An antibody Fv against a bacterial MmcQ/YjbR family DNA-binding protein

The starting design was an antibody Fv that sat against its target, a bacterial MmcQ/YjbR family DNA-binding protein, with CDR-H2 at the centre of the interface.

Target sequence: MSFSGATEEVQWEDHLLFKVGGKIFVISALDNTAENMMSMKCDPEIFDELVESEGIVPAPYLAKAKWIAVKKNCRLKPAELKALIKTSYNLVFQKLPKRVKTEIQFPS

Starting design: VH: EVQLVESGGGLVQPGGSLRLSCVASGFTGRLLSENWVRQAPGKGLEWLSYINDLFDLIYYADSVKGRFTISRDNAKNSMYLQMNSLRAEDTAVYYCVRGDTVTDSSGYPYITASWGQGTLVTVSS VL: DIVMTQSPLSLPVTPGEPASISCRSSQSVRILGNNSLDWYLQKPGQSPQLLIYLASKRASGVPDRFSGSGSGTDFTLKISRVEAEDVGVYYCMQTRDLLTFGQGTRLEIK

Predicted structure:
Amino acid sequence: MSFSGATEEVQWEDHLLFKVGGKIFVISALDNTAENMMSMKCDPEIFDELVESEGIVPAPYLAKAKWIAVKKNCRLKPAELKALIKTSYNLVFQKLPKRVKTEIQFPS
Amino acid sequence: EVQLVESGGGLVQPGGSLRLSCVASGFTGRLLSENWVRQAPGKGLEWLSYINDLFDLIYYADSVKGRFTISRDNAKNSMYLQMNSLRAEDTAVYYCVRGDTVTDSSGYPYITASWGQGTLVTVSS
Amino acid sequence: DIVMTQSPLSLPVTPGEPASISCRSSQSVRILGNNSLDWYLQKPGQSPQLLIYLASKRASGVPDRFSGSGSGTDFTLKISRVEAEDVGVYYCMQTRDLLTFGQGTRLEIK
């Protein structure tokens, strides 16, 4: 993990949850047989176009919130996937309370 | 195991305010989707609001948007519904409904609902 | 916004006879290979209680005379032999996208 204040924990038996300020920004499957490899918050302006791509779908239960799920058969390059993860982190981080953002950026 | 207890209902005049509380016990505070649902006398069930603090998600039905505010206090394991500008048509039993994560043979969790006993709100002059 | 439509809205039944309630959704409620459709019974003066989850699975303590079927957008709750204790209002509810409810089916003994 290369994002400030990001933490991880195992939940739901078989998923890693990546959090910043107590809020989830990435869900990753631990089970390599899972159809959906990762889920993350997406920029709303590109959501409709992005979910038309092969291997990218609206995230289960989170489509209304403009979360995407990335399947193993997606055609994303590693850099493109990292950019989507970074976008998710930024979207979640920017909505955190100001005091929480300050603590993450300037830890005592 | 899971218990949900609503409180804060009562009689209030039109234009008034009430704050409903829902206290949950018997769970760990994992992924939690929490909802308010109401049922007017002799009517069906109406979803009002949703909160999921882990994903920073809050939604409202159009009928209450702008008048009702859902919130959560994780330390007290409590959810709240602040109801302002109350109208006669808001008279109903209000339920808190918590989505419990259950894992079945599907391998991905699904949501089933646990319901409280309800608290009555009466809006009348 | 997934609209749930139940039929019939009123269901008088002779005791011991079967009953069937239909629920249709405006969009598929299928997610992760499951049908996210639950059935509830609200007995007079009580909170709704879960009967069937994932369209077809009986909740704990529910008699096997209750069964659910269907997939995608069309679902059915069946009671093989109606008993007096089955009186109440039956609701279908989808959990794929928030919660939405059917209008309710009032089951009465005639």

Every structure here was computed, and every verdict on binding came from a prediction of interface quality rather than from measurement. H: and L: mark the binder's heavy and light chains, and residues without a prefix belong to the target. Numbering runs sequentially along each chain and follows no antibody scheme.

In CDR-H2, H:Leu54 lay against the strand residue Ile24, and their backbones were hydrogen-bonded. H:Phe55 nestled among Ile24, Ile27, Leu62 and Trp67. H:Asp53 made a salt bridge and a backbone hydrogen bond with Lys23, while H:Asp56 leaned on Lys23 and paired with the helix residue Lys95. H:Leu57 met Ala65, and H:Tyr59 met Lys64. From CDR-H1, H:Leu31 rested on Trp12. On the light chain, L:Ile31 covered the loop residues Pro60 and Tyr61, L:Leu32 touched Pro60, and L:Leu98 reached Lys64. Each variant was built on the best design so far, the incumbent.

Variant 1. The swap H:R30S, in CDR-H1, ranked higher than the starting design. The arginine had only grazed Gln11 and Trp12, and the serine kept just a faint contact with Gln11. The contacts did not explain the gain, though shedding a long, flexible side chain that did little may have helped. This variant became the incumbent.

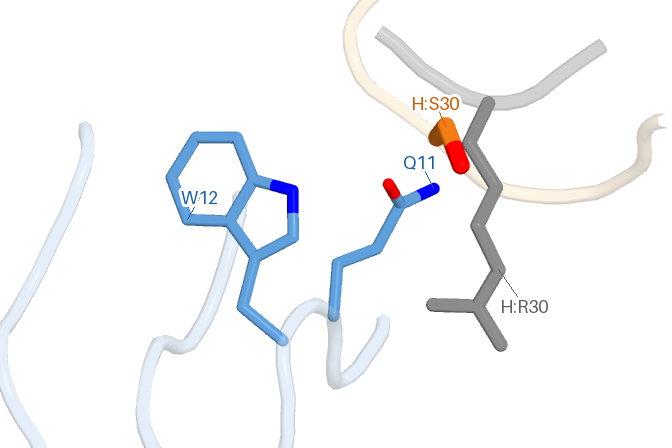
H:R30S beside target Gln11 and Trp12, with the old side chain in gray, the new one in orange and the target's residues in blue. Throughout, dashed lines are the polar contacts of just the one model drawn; the description keeps to bonds found in a majority of the models.

Variant 2. Combining H:S30R, H:T101S, H:P109K and L:S36A had a strongly negative predicted effect. The complex could not be modelled reliably, so only the old contacts offered clues. H:Ser30 had brushed Gln11. In CDR-H3, H:Thr101 had rested against Trp12 with a backbone hydrogen bond, and H:Pro109 had skimmed Tyr61. In CDR-L1, L:Ser36 had hydrogen-bonded to Tyr61, which an alanine side chain cannot do. No single swap could be blamed, and all were dropped.

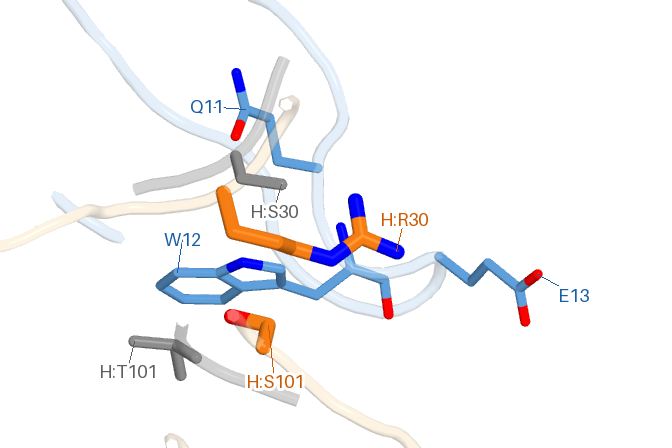
H:S30R and H:T101S near target Gln11, Trp12 and Glu13, with the variant laid onto the earlier design's pose.

Variant 3. With H:L31F, H:L54F, H:L57A and H:I111W, the design came out far behind in the prediction and had no dependable placement. The original side chains had lain against Trp12, Ile24, Ala65 and Tyr61, respectively. The aromatic replacements may have crowded the interface, and alanine may have left a gap, but these effects could not be separated. The incumbent stayed.

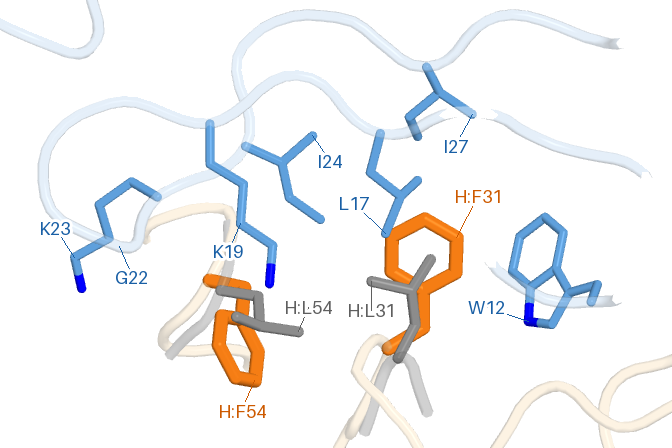
H:L54F and H:L31F with target Trp12, Leu17, Lys19, Gly22, Lys23, Ile24 and Ile27.

Variant 4. On its own, L:L32D was predicted to bind much more weakly. The CDR-L1 leucine had sat snugly against Pro60, whereas the aspartate only skirted Pro60 and Asn36, and the Fv shifted on the target. In this background, losing a nonpolar contact with the proline ring may have loosened the fit. The swap was not kept.

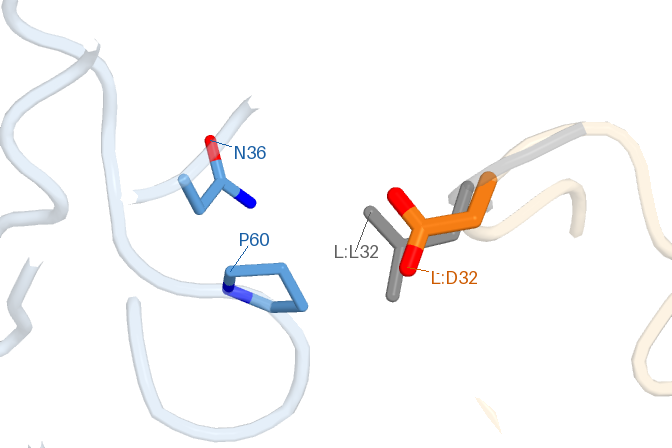
L:L32D next to target Asn36 and Pro60.

Variant 5. H:I111Q, in CDR-H3, ranked far lower than the incumbent. The isoleucine had pressed against Tyr61, and with polar glutamine in its place the binding mode was uncertain. This suggested that the design, as it then stood, relied on that hydrophobic contact. The isoleucine remained.

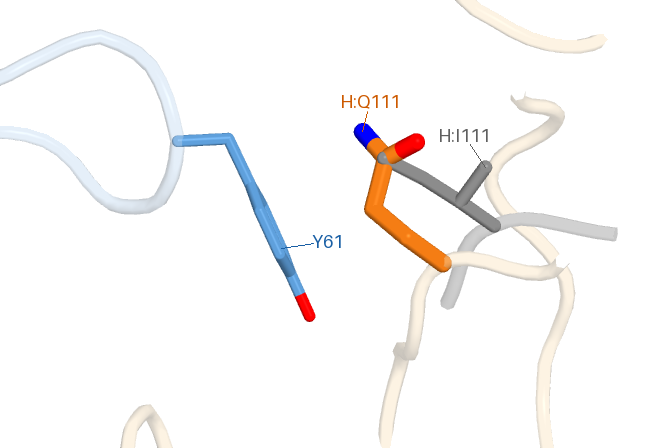
H:I111Q beside target Tyr61.

Variant 6. The pair H:F55Y and L:I31L was predicted to be severely damaging, and it left no trustworthy pose. Tyrosine would bring a hydroxyl into the hydrophobic patch of Ile24, Ile27, Leu62 and Trp67, where burying it could be costly. Leucine would move the branch of the side chain that had fitted Pro60 and Tyr61. Either swap or both could have been responsible, and neither was retained.

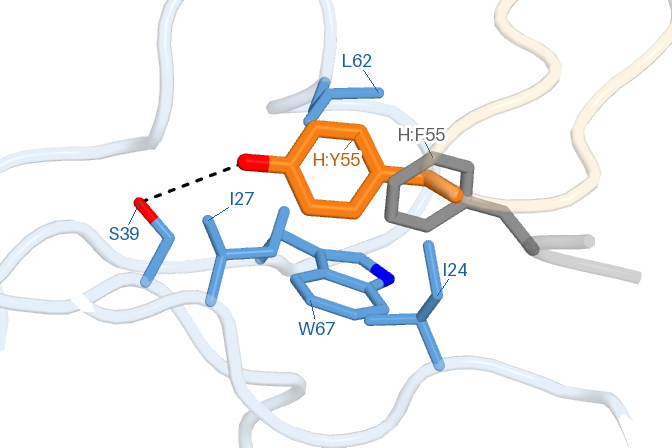
H:F55Y among target Ile24, Ile27, Ser39, Leu62 and Trp67.

Variant 7. Together, H:D56Q and H:T101M came out ahead in the prediction. H:Gln56 gave up the salt bridge to Lys95 but lay along both Lys23 and Lys95. It also hydrogen-bonded to the backbone of Val92 and made a backbone hydrogen bond with Lys95. The longer, neutral amide can donate to a backbone carbonyl, which a charged aspartate cannot. H:Met101 traded the threonine's contacts with Trp12 for contact with Tyr61, an aromatic partner well suited to a flexible, nonpolar side chain. The credit could not be divided, and both swaps passed into the new incumbent.

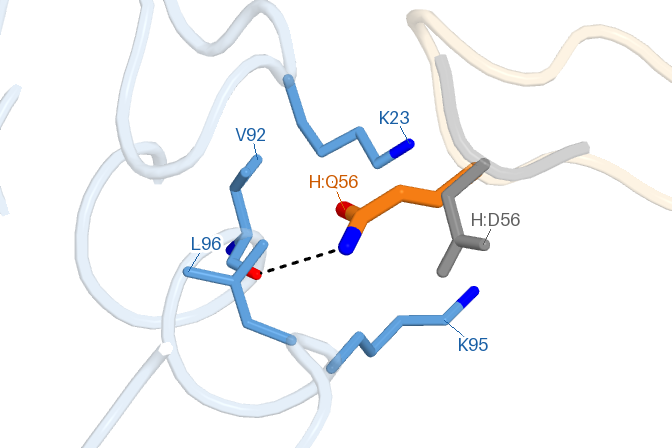
H:D56Q with target Lys23, Val92, Lys95 and Leu96.

Variant 8. A variant carrying H:I111R, L:L32V, L:D97G and L:L98H ranked much lower, and the modelling gave no credible complex. Arginine put a charge where isoleucine had met Tyr61, and valine shortened the side chain at Pro60. In CDR-L3, L:Asp97 had been a marginal neighbour of Lys64 and L:Leu98 a close one, so both an acid and a nonpolar surface were removed beside that lysine. The cause was unresolved, and the set was discarded.

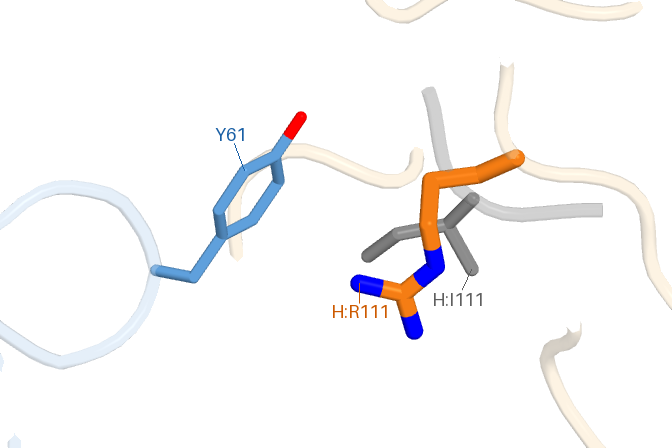
H:I111R near target Tyr61, with the variant laid onto the earlier design's pose.

Variant 9. For H:G99D, the predicted effect was large and negative. Neither residue held a lasting contact with the target, so the contacts gave no explanation. The position lay at the base of CDR-H3, where an added charged side chain may have disturbed the loop. Glycine was retained.

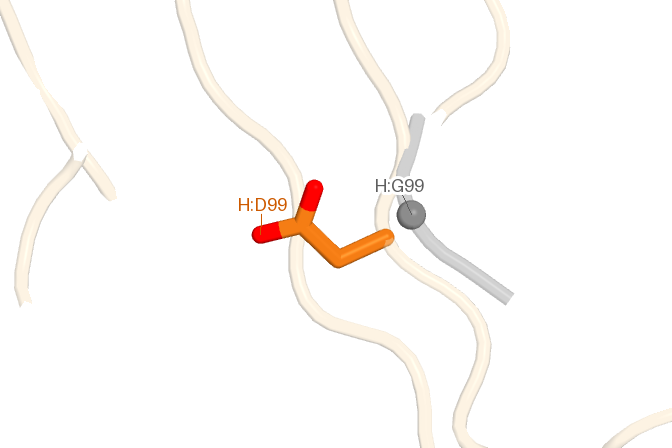
H:G99D, with no target residue close enough to be drawn.

Variant 10. The CDR-L3 swap L:T95L fell far behind the incumbent in the prediction. Threonine and leucine alike made only glancing contact with Tyr61, which left the drop unexplained. The incumbent was unchanged.

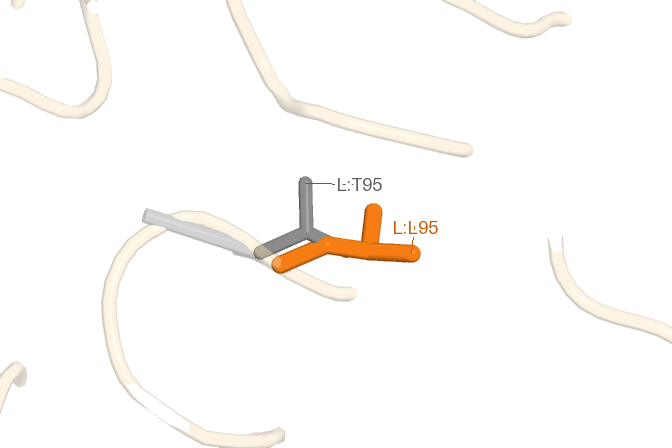
L:T95L, with no target residue near enough to appear.

Variant 11. The combination of H:T103K, H:P109F, H:I111Q and L:L32D was predicted to bind more tightly. H:Thr103 had just reached Glu13, whereas H:Lys103 lay against Trp12 and formed a salt bridge with Asp14. The unchanged H:Tyr108 gained contacts with Trp12 and His15 and a hydrogen bond to Asp14. H:Phe109 only brushed Tyr61, as the proline had. H:Gln111 had no consistent target contact, L:Asp32 held the contact with Pro60, and H:Asp53 lost its backbone hydrogen bond to Lys23. H:I111Q and L:L32D had each ranked far lower alone on an earlier incumbent, so their effects evidently depended on context. The new CDR-H3 contacts may have compensated, although no swap was isolated as the cause. All four went into the new incumbent.

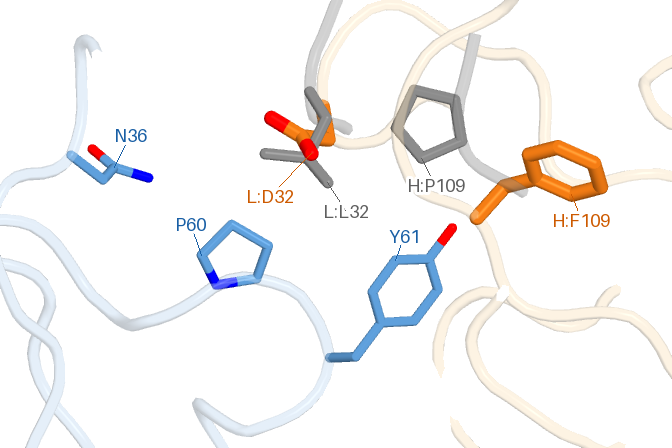
L:L32D and H:P109F with target Asn36, Pro60 and Tyr61.

Variant 12. H:L54I was predicted to be tolerated, ranking about level with the incumbent. Isoleucine kept both the side-chain contact and the backbone hydrogen bond with Ile24, suggesting that either aliphatic shape could serve at this strand. With nothing gained, leucine stayed.

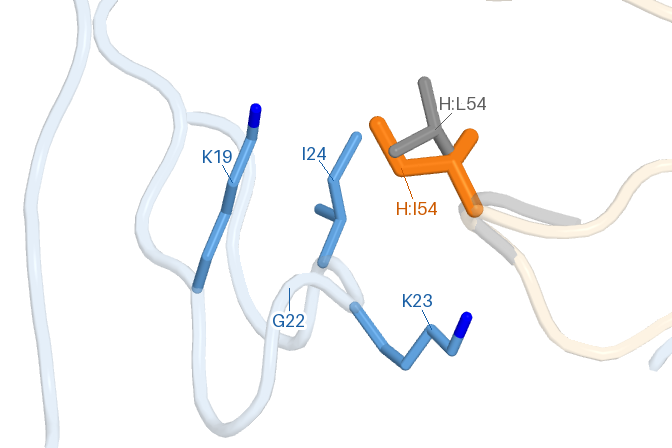
H:L54I beside target Lys19, Gly22, Lys23 and Ile24.

Variant 13. Applied together, H:D53G, H:M101T, H:Y108F and L:I31V were predicted to be highly damaging. No reliable pose emerged. Glycine removed the acid that had paired with Lys23, and threonine shortened a side chain that by then touched both Trp12 and Tyr61. Phenylalanine lacked the hydroxyl that probably bonded to Asp14, and valine offered less surface to Pro60 and Tyr61. Any of these losses could have mattered, and none of the swaps was kept.

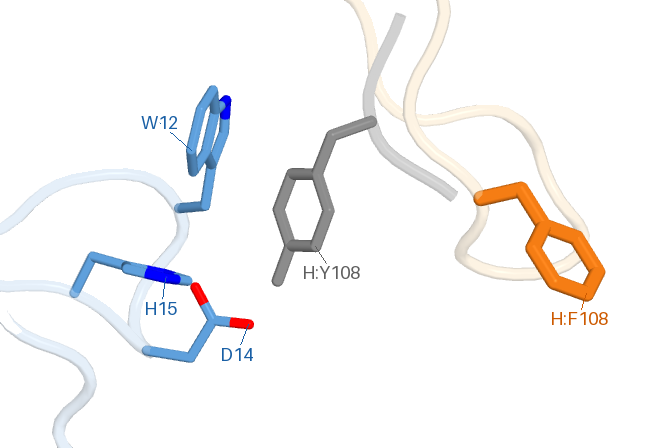
H:Y108F near target Trp12, Asp14 and His15, with the variant laid onto the earlier design's pose.

Variant 14. L:T95L, made on the current incumbent, left the ranking essentially unchanged. The position still had only a slight contact with Tyr61, and the hydrogen bond from L:Ser36 to Tyr61 disappeared. The contacts did not show why the penalty of variant 10 was absent, though the interface may have become more forgiving. Threonine was kept.

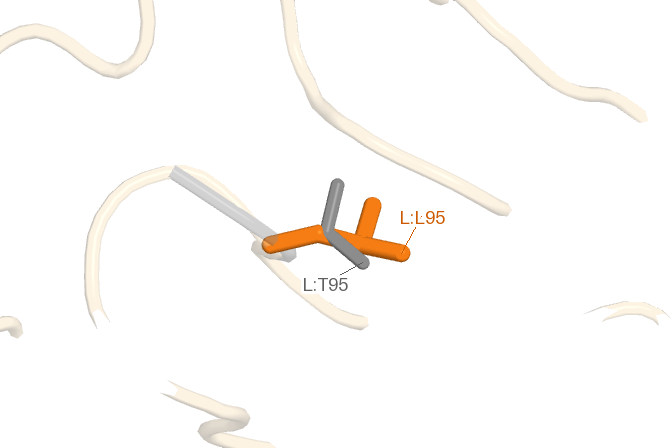
L:T95L, drawn without target residues because none is close enough.

The best design overall was variant 11, which carried H:R30S, H:D56Q, H:T101M, H:T103K, H:P109F, H:I111Q and L:L32D. It ranked far higher than the start, and its interface was predicted with confidence.

Final design: VH: EVQLVESGGGLVQPGGSLRLSCVASGFTGSLLSENWVRQAPGKGLEWLSYINDLFQLIYYADSVKGRFTISRDNAKNSMYLQMNSLRAEDTAVYYCVRGDMVKDSSGYFYQTASWGQGTLVTVSS VL: DIVMTQSPLSLPVTPGEPASISCRSSQSVRIDGNNSLDWYLQKPGQSPQLLIYLASKRASGVPDRFSGSGSGTDFTLKISRVEAEDVGVYYCMQTRDLLTFGQGTRLEIK

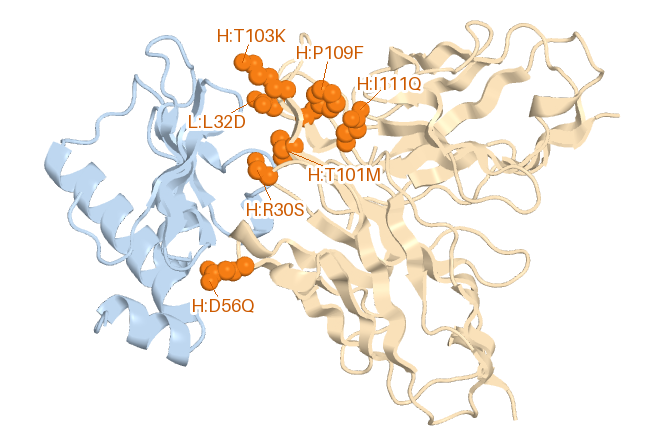
The whole final complex, with the target in pale blue, the binder in pale orange and the side chains that differ from the start as orange spheres.

Against this target, the predictions favored a hydrophobic CDR-H2 core. H:Phe55 filled the patch of Ile24, Ile27, Leu62 and Trp67, while leucine or isoleucine at H:54 lay against Ile24 with a backbone hydrogen bond. Around that core, the favored design had an acid at H:53 for Lys23 and a neutral amide at H:56 for Val92 and Lys95. The region from Gln11 to His15 took a small, hydrogen-bonding serine at H:30 and nonpolar cover for Trp12 from H:Leu31 and H:Met101, with H:Lys103 and H:Tyr108 engaging Asp14. Pro60 and Tyr61 were covered by L:Ile31, with H:Met101, H:Tyr110 and the hydrogen bond from L:Ser36 also holding the tyrosine.

The predictions argued against aspartate at H:99, and they disfavored arginine at H:30 relative to serine. Sets of swaps that enlarged or trimmed the hydrophobic contacts, put a hydroxyl on H:Phe55 or removed polar partners also ranked far lower, though individual blame remained uncertain. Polar residues at H:111 and L:32 were disfavored as single swaps and were accepted only in a design where CDR-H3 had gained further contacts around Trp12 and Asp14.